# Changing the side chains of a minibinder against a DUF2384 protein

The target was a DUF2384 domain-containing protein from an Acidimicrobiia bacterium.

Target sequence: MDGLTFLGPFLTRAEFSRLTGMSGRQVALRPDLLRIHGPLGEAYFAFQLDGCAIHPALGSVVHSLKDDYDDLAIADWLIHPHERLGRITPLRALRSRWSAEDVLLAAKEAGPRTE

Starting binder sequence: SPEARRLIERVRRILDEGSRALDRGGDPYKVLWNHVVADREAAGELPLFDPEDRREIEREARRLLDRFGERVLAANRRARAARR

Folding the sequences together gives this model.
Amino acid sequence: MDGLTFLGPFLTRAEFSRLTGMSGRQVALRPDLLRIHGPLGEAYFAFQLDGCAIHPALGSVVHSLKDDYDDLAIADWLIHPHERLGRITPLRALRSRWSAEDVLLAAKEAGPRTE
Amino acid sequence: SPEARRLIERVRRILDEGSRALDRGGDPYKVLWNHVVADREAAGELPLFDPEDRREIEREARRLLDRFGERVLAANRRARAARR
């Protein structure tokens, strides 16, 4: 099934709040979310959701990487295939049977692109 | 249909504005907002089209949006490298 662009679709804070049942304040303060700040507020990458919930394995990986990388660098890494993951994207690996720990080990060896 | 092509063209123009901003050294984070706007514009109008037009719009908008997104990400990689 074809549906998602690499980065989109995007949700407003209100839409993300509605889908997850979190308050808008909870969404804004959540440390494990990737977001873009723009002139009309915030936009959230929809790929972070598994149904009506933040994907737990993805959230764990994002939280760990945020110490060293900006949101855009993390998104960049998540959507590109990597050899250490058998030439699938980290995003796809996390939605399959790969553990967050194994994906983080691969990130340490290949890492989000800094250059 | 002409209506589907007009929506695709509108998406393209939003992304072209972003591409020009990148060419002038614009901040990749701010320029990515053009992707957000174009994606939401297409998604908002998509239900108004019959299934054949919707498939065409989805295919063409996806191609344009993904190419633009890659440009923004590449620009971000360059900006990060320059800061080292």
């Amino acid at each position: 099934m074809d549906g998602l662009t690499f980065l989109g679709p995007f949700l407003t804070r209100a839409e993300f709040s509605r889908l997850t049942g979190m308050s808008g304040r909870q969404v804004a303060l959540r440390p494990d979310l990737l977001r873009i700040h723009g002139p009309l507020g915030e936009a959230y990458f929809a790929f972070q959701l598994d149904g009506c919930a933040i994907h737990p394995a993805l959230g764990s990986v994002v939280h760990s990487l945020k110490d060293d990388y900006d949101d855009l660098a993390i998104a960049d890494w998540l959507i590109h295939p990597h050899e250490r993951l058998g030439r699938i994207t980290p995003l796809r690996a996390l939605r399959s049977r790969w553990s967050a720990e194994d994906v983080l080990l691969a990130a340490k060896e290949a890492g989000p692109r800094t250059e | 249909s002409p209506e589907a092509r007009r929506l695709i063209e509108r998406v393209r123009r939003i992304l072209d504005e972003g591409s020009r901003a990148l060419d002038r050294g614009g901040d990749p984070y701010k320029v990515l907002w053009n992707h957000v706007v174009a994606d939401r514009e297409a998604a908002g109008e998509l239900p108004l089209f019959d299934p054949e037009d919707r498939r065409e719009i989805e295919r063409e908008a996806r191609r344009l949006l993904d190419r633009f997104g890659e440009r923004v990400l590449a620009a971000n990689r360059r900006a990060r490298a320059a800061r080292r």

All structures and outcomes here were computed from models of the binding interface, not measured.

## P28->A + H35->E + L65->M

This mutant scored far below the starting binder, which remained the working design. On binder helix 2, P28 had grazed target L72 and H35 had rested against target F10; on helix 3, L65 had met target T5. A carboxylate may have suited the nonpolar F10 ring poorly, but the mutant could not be placed reliably, so its contacts were unknown.

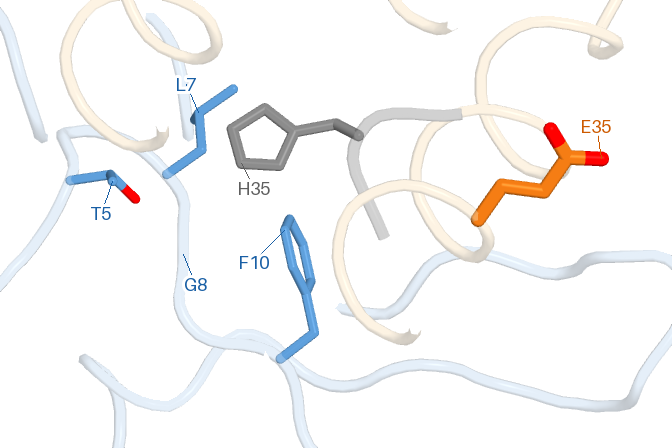
H35->E laid onto the earlier pose near target T5, L7 and F10, with the old side chain gray, the new one orange and target residues blue. Here and below, any dashes link polar atoms that lie close in one sampled model; some don't hold up in repeat predictions, and the text doesn't count them.

## L32->F + H35->Y + A43->L

These helix 2 changes were predicted to improve binding and were carried forward. Binder F32 kept the leucine's contacts with target I36 and L72 and also reached L7, F10 and F45. Binder Y35 stayed against target F10, added L7 and hydrogen-bonded to T5. Binder L43 met target L4 and P9, where alanine had made no lasting contact.

Nearby, binder Y29 traded backbone hydrogen bonds with target D71 and L72 for one with H37. Fuller coverage of nonpolar surface probably explained the gain, although no single change could be credited.

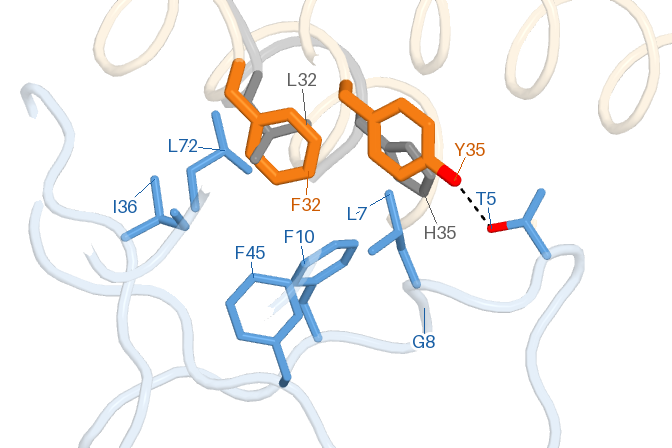
L32->F and H35->Y with target T5, L7, F10, I36, F45 and L72.

## Y29->W + A81->R + R84->F

Predicted binding was essentially unchanged, and the changes were not kept. On helix 2, binder W29 gave up the tyrosine's hydrogen bonds to the backbone of target R35 and H37, but kept I36 and spread over D70, D71 and L72. The binder's terminal F84 exchanged a salt bridge with target E115 for packing against Y69 and R113, while binder R81 found no partner. New packing may have offset the lost polar bonds.

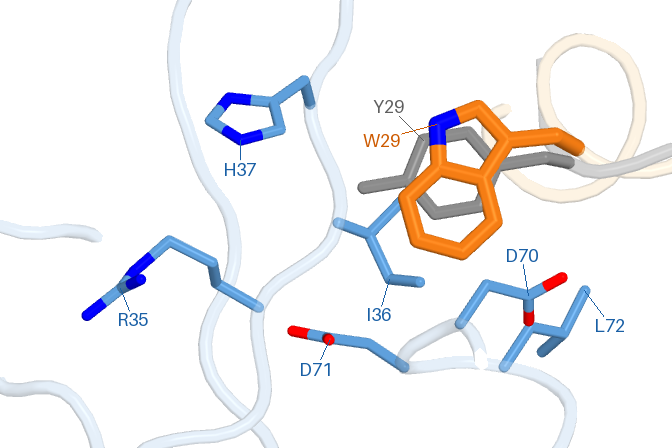
Y29->W with target R35, I36, H37, D70 and L72.

## P28->N + R40->E + R83->V

This mutant was expected to be a much weaker binder. On helix 2, binder R40 had formed a salt bridge with target E15 and a hydrogen bond to the F10 backbone, whereas binder P28 and R83 had only brushed the target. Reversing the charge beside E15 plausibly caused repulsion, though no dependable pose emerged to show it.

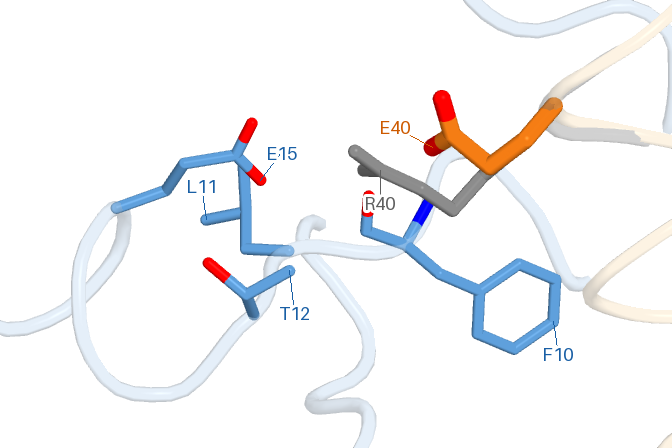
R40->E laid onto the earlier pose near target F10, T12 and E15.

## A42->D + L43->T + E58->D

The combination was predicted to impair binding severely. Binder L43 and, on helix 3, E58 had packed against target L4, with binder A42 at its fringe. Added charge and shorter side chains may have covered that leucine poorly, but the mutant's placement was too uncertain to tell.

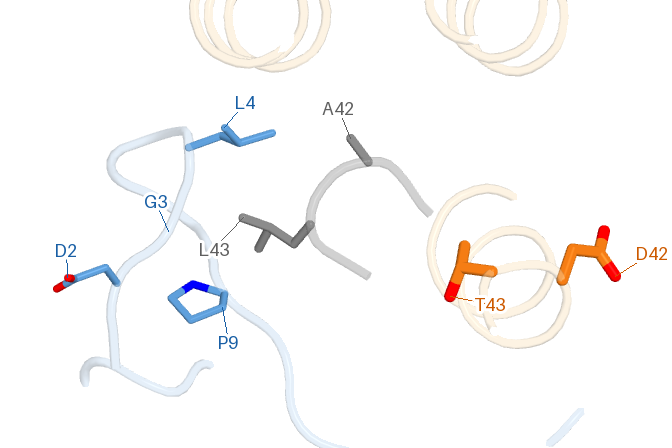
L43->T and A42->D laid onto the earlier pose near target D2, L4 and P9.

## N76->M + R77->L + A81->H

This helix 3 mutant scored far below the working design. Binder M76 replaced a hydrogen bond to target D70 with packing on I36, binder L77 lost the salt bridge to target D76, and binder H81 reached target T114 and E115. Over on helix 2, binder F32 lost target L7 and F45, suggesting that the new contacts came with an unfavorable shift of the interface.

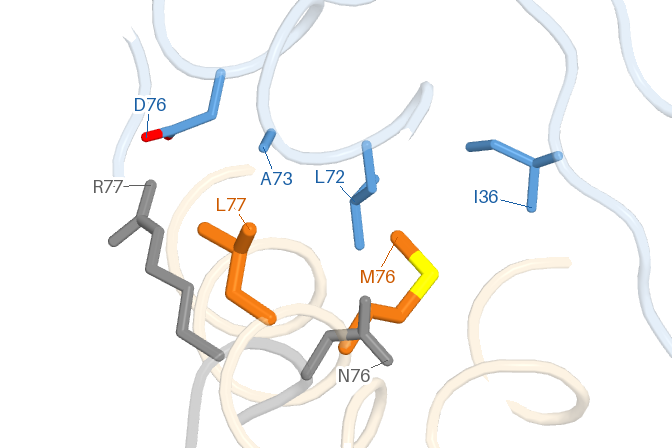
R77->L and N76->M near target I36, L72 and D76, with the old binder laid onto the new pose.

## R40->H + R62->K + R83->H

Weaker binding was expected from these changes. Histidine, shorter and mostly uncharged, reproduced neither binder R40's salt bridge with target E15 nor its bond to the F10 backbone. On helix 3, binder K62 hydrogen-bonded to target T5 instead of the L4 backbone, and binder H83 made no lasting contact. Binder L43 and E58 also let go of target L4, so several losses probably contributed.

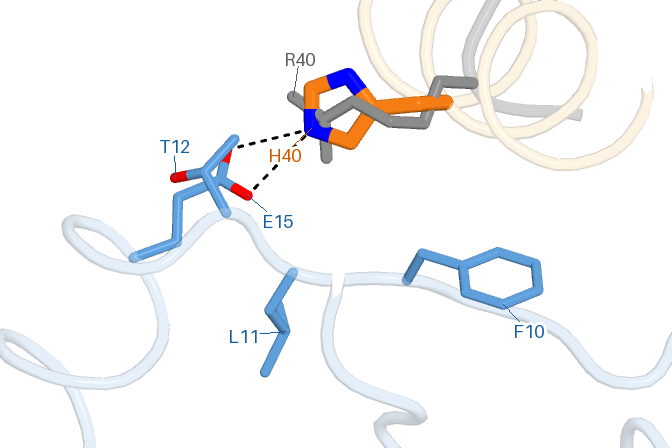
R40->H with target F10, T12 and E15.

## F32->Y + R62->Y + E70->W

The mutant scored far below the working design. Binder Y32 lost target F45, perhaps because its hydroxyl fitted badly in nonpolar surroundings. Binder Y62 lost the hydrogen bond to target L4, and binder L43 came away from target L4 and P9. Closer packing of binder W70, on helix 3, against target H80 evidently did not compensate.

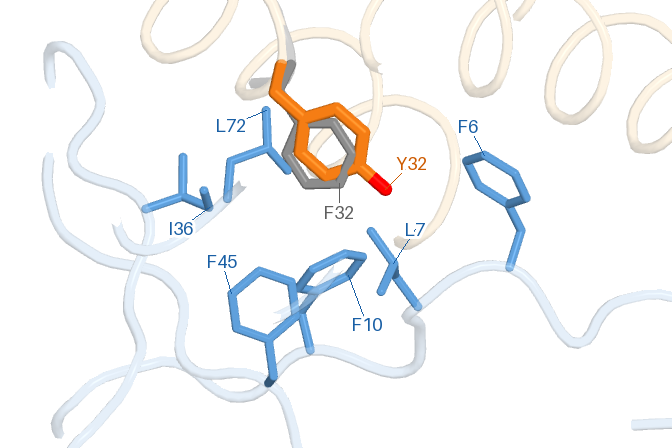
F32->Y with target L7, F10, I36, F45 and L72.

## L43->E + D66->N + A81->K

This mutant scored level with the working design and was set aside. Binder E43 lost target P9 but still lay against L4 and gained a hydrogen bond to its backbone, possibly an even trade. On helix 3, binder N66 and K81 only skimmed target T5 and E115, respectively.

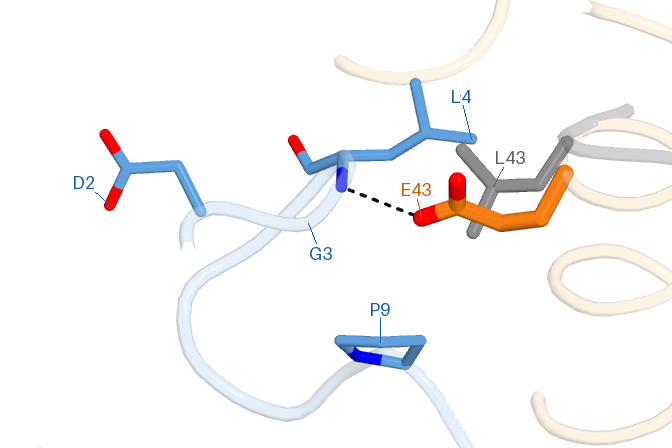
L43->E with target D2, G3, L4 and P9.

## Y29->L + R40->L + R77->F

These changes were predicted to impair binding greatly. Binder Y29 had hydrogen-bonded to the target's backbone, while binder R40 and R77 had paired with target E15 and D76. Nonpolar side chains could supply none of those bonds, but without a trustworthy pose it was unclear which loss mattered.

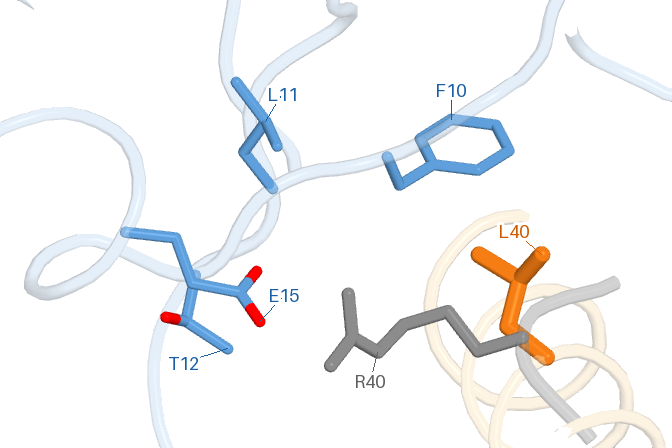
R40->L laid onto the earlier pose near target F10, T12 and E15.

## N76->W + R77->K + R80->F

A much weaker binder was expected here. Binder W76 preserved the hydrogen bond to target D70, and binder K77 the salt bridge to target D76. Further along helix 3, R80 had paired with target D70, bonded to the D68 backbone and lain against Y69 and A73; its replacement met only target T114. Leaving that acidic loop was a plausible cost, though the bulky tryptophan may also have contributed.

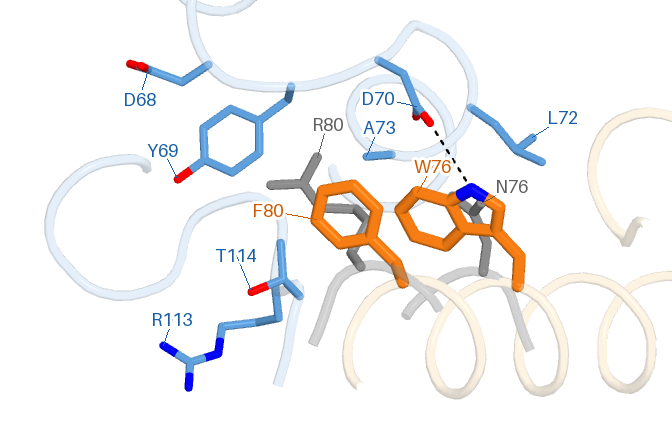
N76->W and R80->F with target D68, Y69, D70, L72 and T114.

## D39->N + L46->A + A81->L

The changes made no clear difference to predicted binding and were not kept. On helix 2, binder N39 rested on target F10 as aspartate had, and A46 gave up only a glancing contact with target L4. Binder L81 reached target T114. Binder Y35 moved its hydrogen bond from target T5 to the L7 backbone, suggesting some freedom in its partner.

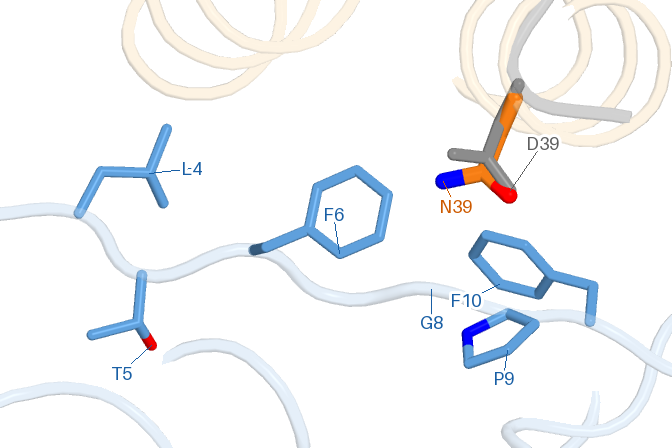
D39->N with target L4, T5, P9 and F10.

## L65->M + D66->K + L73->F

This helix 3 mutant scored about the same as the working design, which was retained. Binder F73 kept target L72 and D76 and added L7, I79 and H80. However, binder positions 65 and 43 both lost target L4, and binder K66 had no stable partner. Gains at one patch may have cancelled losses at the other.

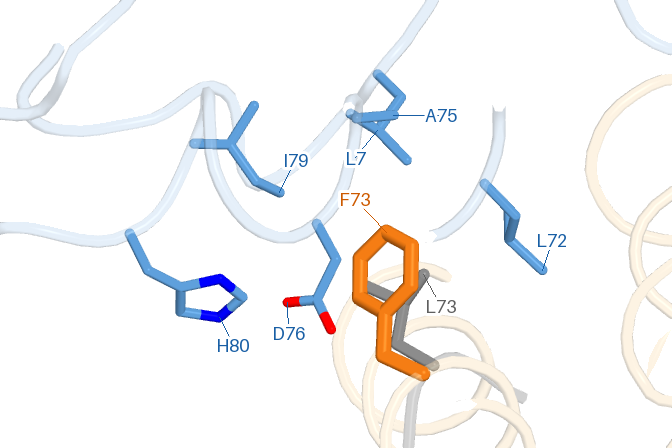
L73->F with target L7, L72, D76, I79 and H80.

## G26->A + E41->L + D66->N

The mutant scored above the working design and replaced it. Binder positions 26, in a loop, and 41, on helix 2, had no lasting target contact before or after, and binder N66 grazed target T5 just as aspartate had. The contacts did not explain the gain.

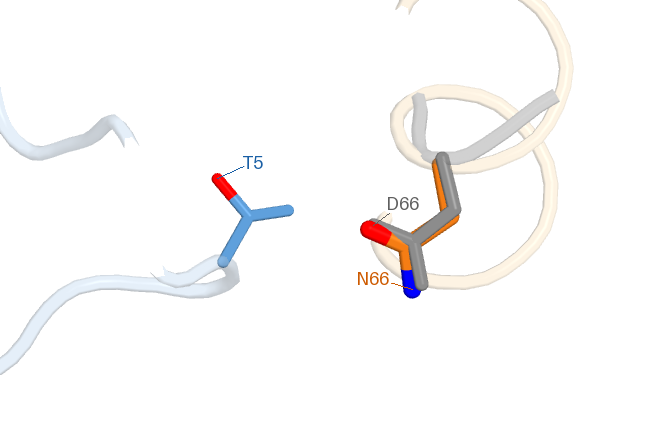
D66->N with target T5.

## V36->E + A42->L + E58->V

Binding was predicted to be much impaired. On helix 2, binder E36 still met target F10 and A43, but brought a charge to the nonpolar surface that valine had covered. Neighboring binder W33 lost target I36, H37 and E42, and neither binder L42 nor V58 held target L4. The glutamate may have unsettled the packing against the target's strands.

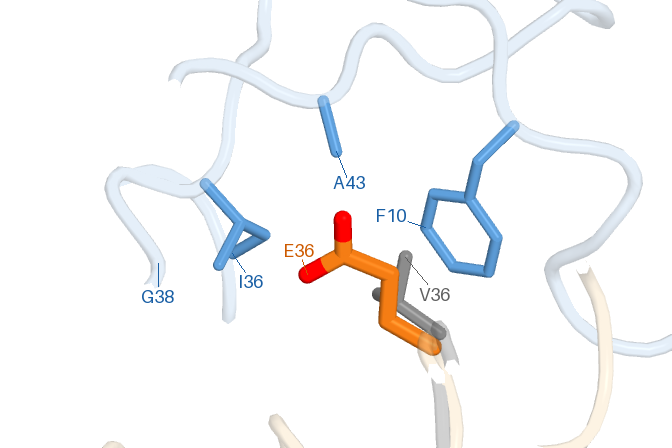
V36->E with target F10, I36, G38 and A43.

## Y35->I + E58->K + L73->N

This combination scored far below the working design. Binder I35 lost the tyrosine's hydrogen bond and most of its packing on target L7 and F10. Binder N73 hydrogen-bonded to target D76 but left L72, while binder K58 stayed against target L4. Binder R62 also lost its bond to the target L4 backbone. Reduced packing probably outweighed the new hydrogen bonds.

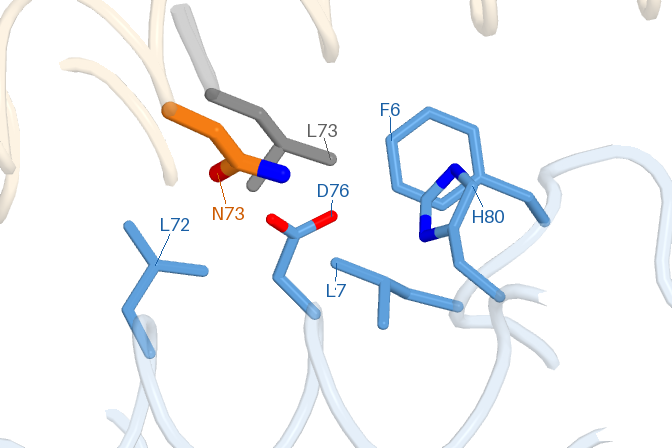
L73->N with target L7, L72, D76 and H80.

## R62->T + R77->V + R84->N

Predicted binding held steady, and the working design stayed as it was. Binder T62 preserved the hydrogen bond to the target L4 backbone, while binder N84 lost target T114. Binder V77 gave up the salt bridge with target D76 but also removed a positive charge beside target R113, against which it still packed. Those effects may have balanced.

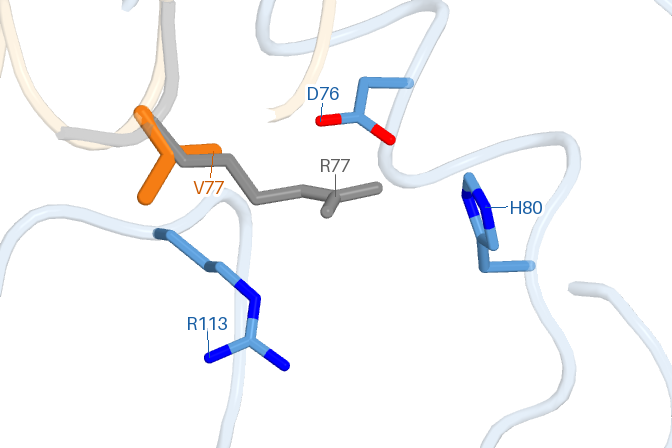
R77->V with target D76, H80 and R113.

## Y35->I + V36->E + L43->F

This mutant was expected to be a weaker binder. Binder I35 met target F6 and F10 but lost T5 and L7, binder E36 lost target A43, and binder F43 scarcely reached target L4. Binder W33 again came away from target I36 and H37, as in the other mutant with glutamate at 36, supporting the inference that a charge there disturbed helix 2's fit.

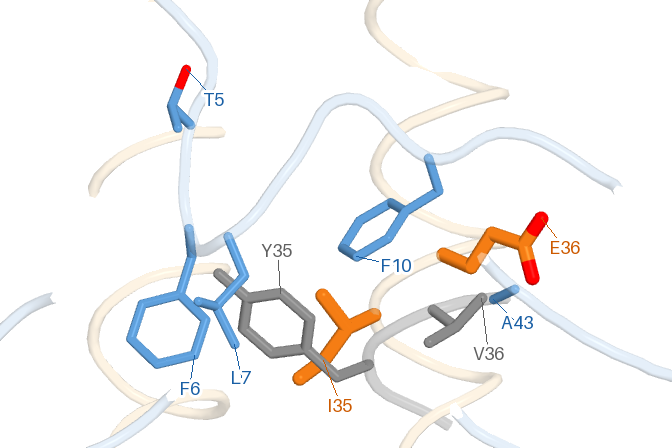
Y35->I and V36->E with target T5, F6, L7, F10 and A43.

## G26->A + L32->F + H35->Y + E41->L + A43->L + D66->N

The best design combined these changes and scored far above the starting binder, with a confidently predicted interface.

Final binder sequence: SPEARRLIERVRRILDEGSRALDRGADPYKVFWNYVVADRLALGELPLFDPEDRREIEREARRLLNRFGERVLAANRRARAARR

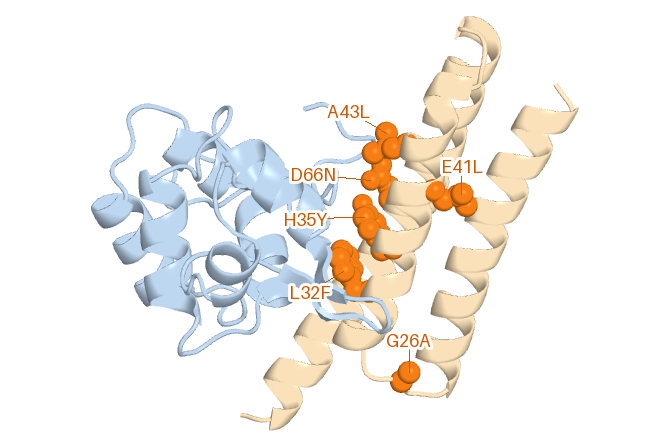
The final complex, with the target pale blue, the binder pale orange and side chains that differ from the start as orange spheres.

The predictions favored a large nonpolar face on binder helix 2. It comprised phenylalanine at 32 among target L7, F10, I36, F45 and L72, tyrosine at 35 over target L7 and F10, and a compact valine at 36. Binder W33, never varied, lay across the target's strands beside an aromatic residue at 29. At binder position 43, leucine and glutamate both served against target L4.

Around that face, the predictions favored arginines at binder positions 40 and 80, each pairing with a target acid (E15 or D70) and bonding to nearby backbone. They also favored a residue at 62 that kept the hydrogen bond to target L4, and a nonpolar side chain at 73. Binder positions 39, 66, 81 and 84 were more permissive, and 77 accepted valine.

The choices to avoid, by these predictions, were replacing binder R40 or R80, adding a hydroxyl at 32, removing the ring at 35 and placing a negative charge at 36. Because every mutant combined several changes, each of these preferences remained an inference.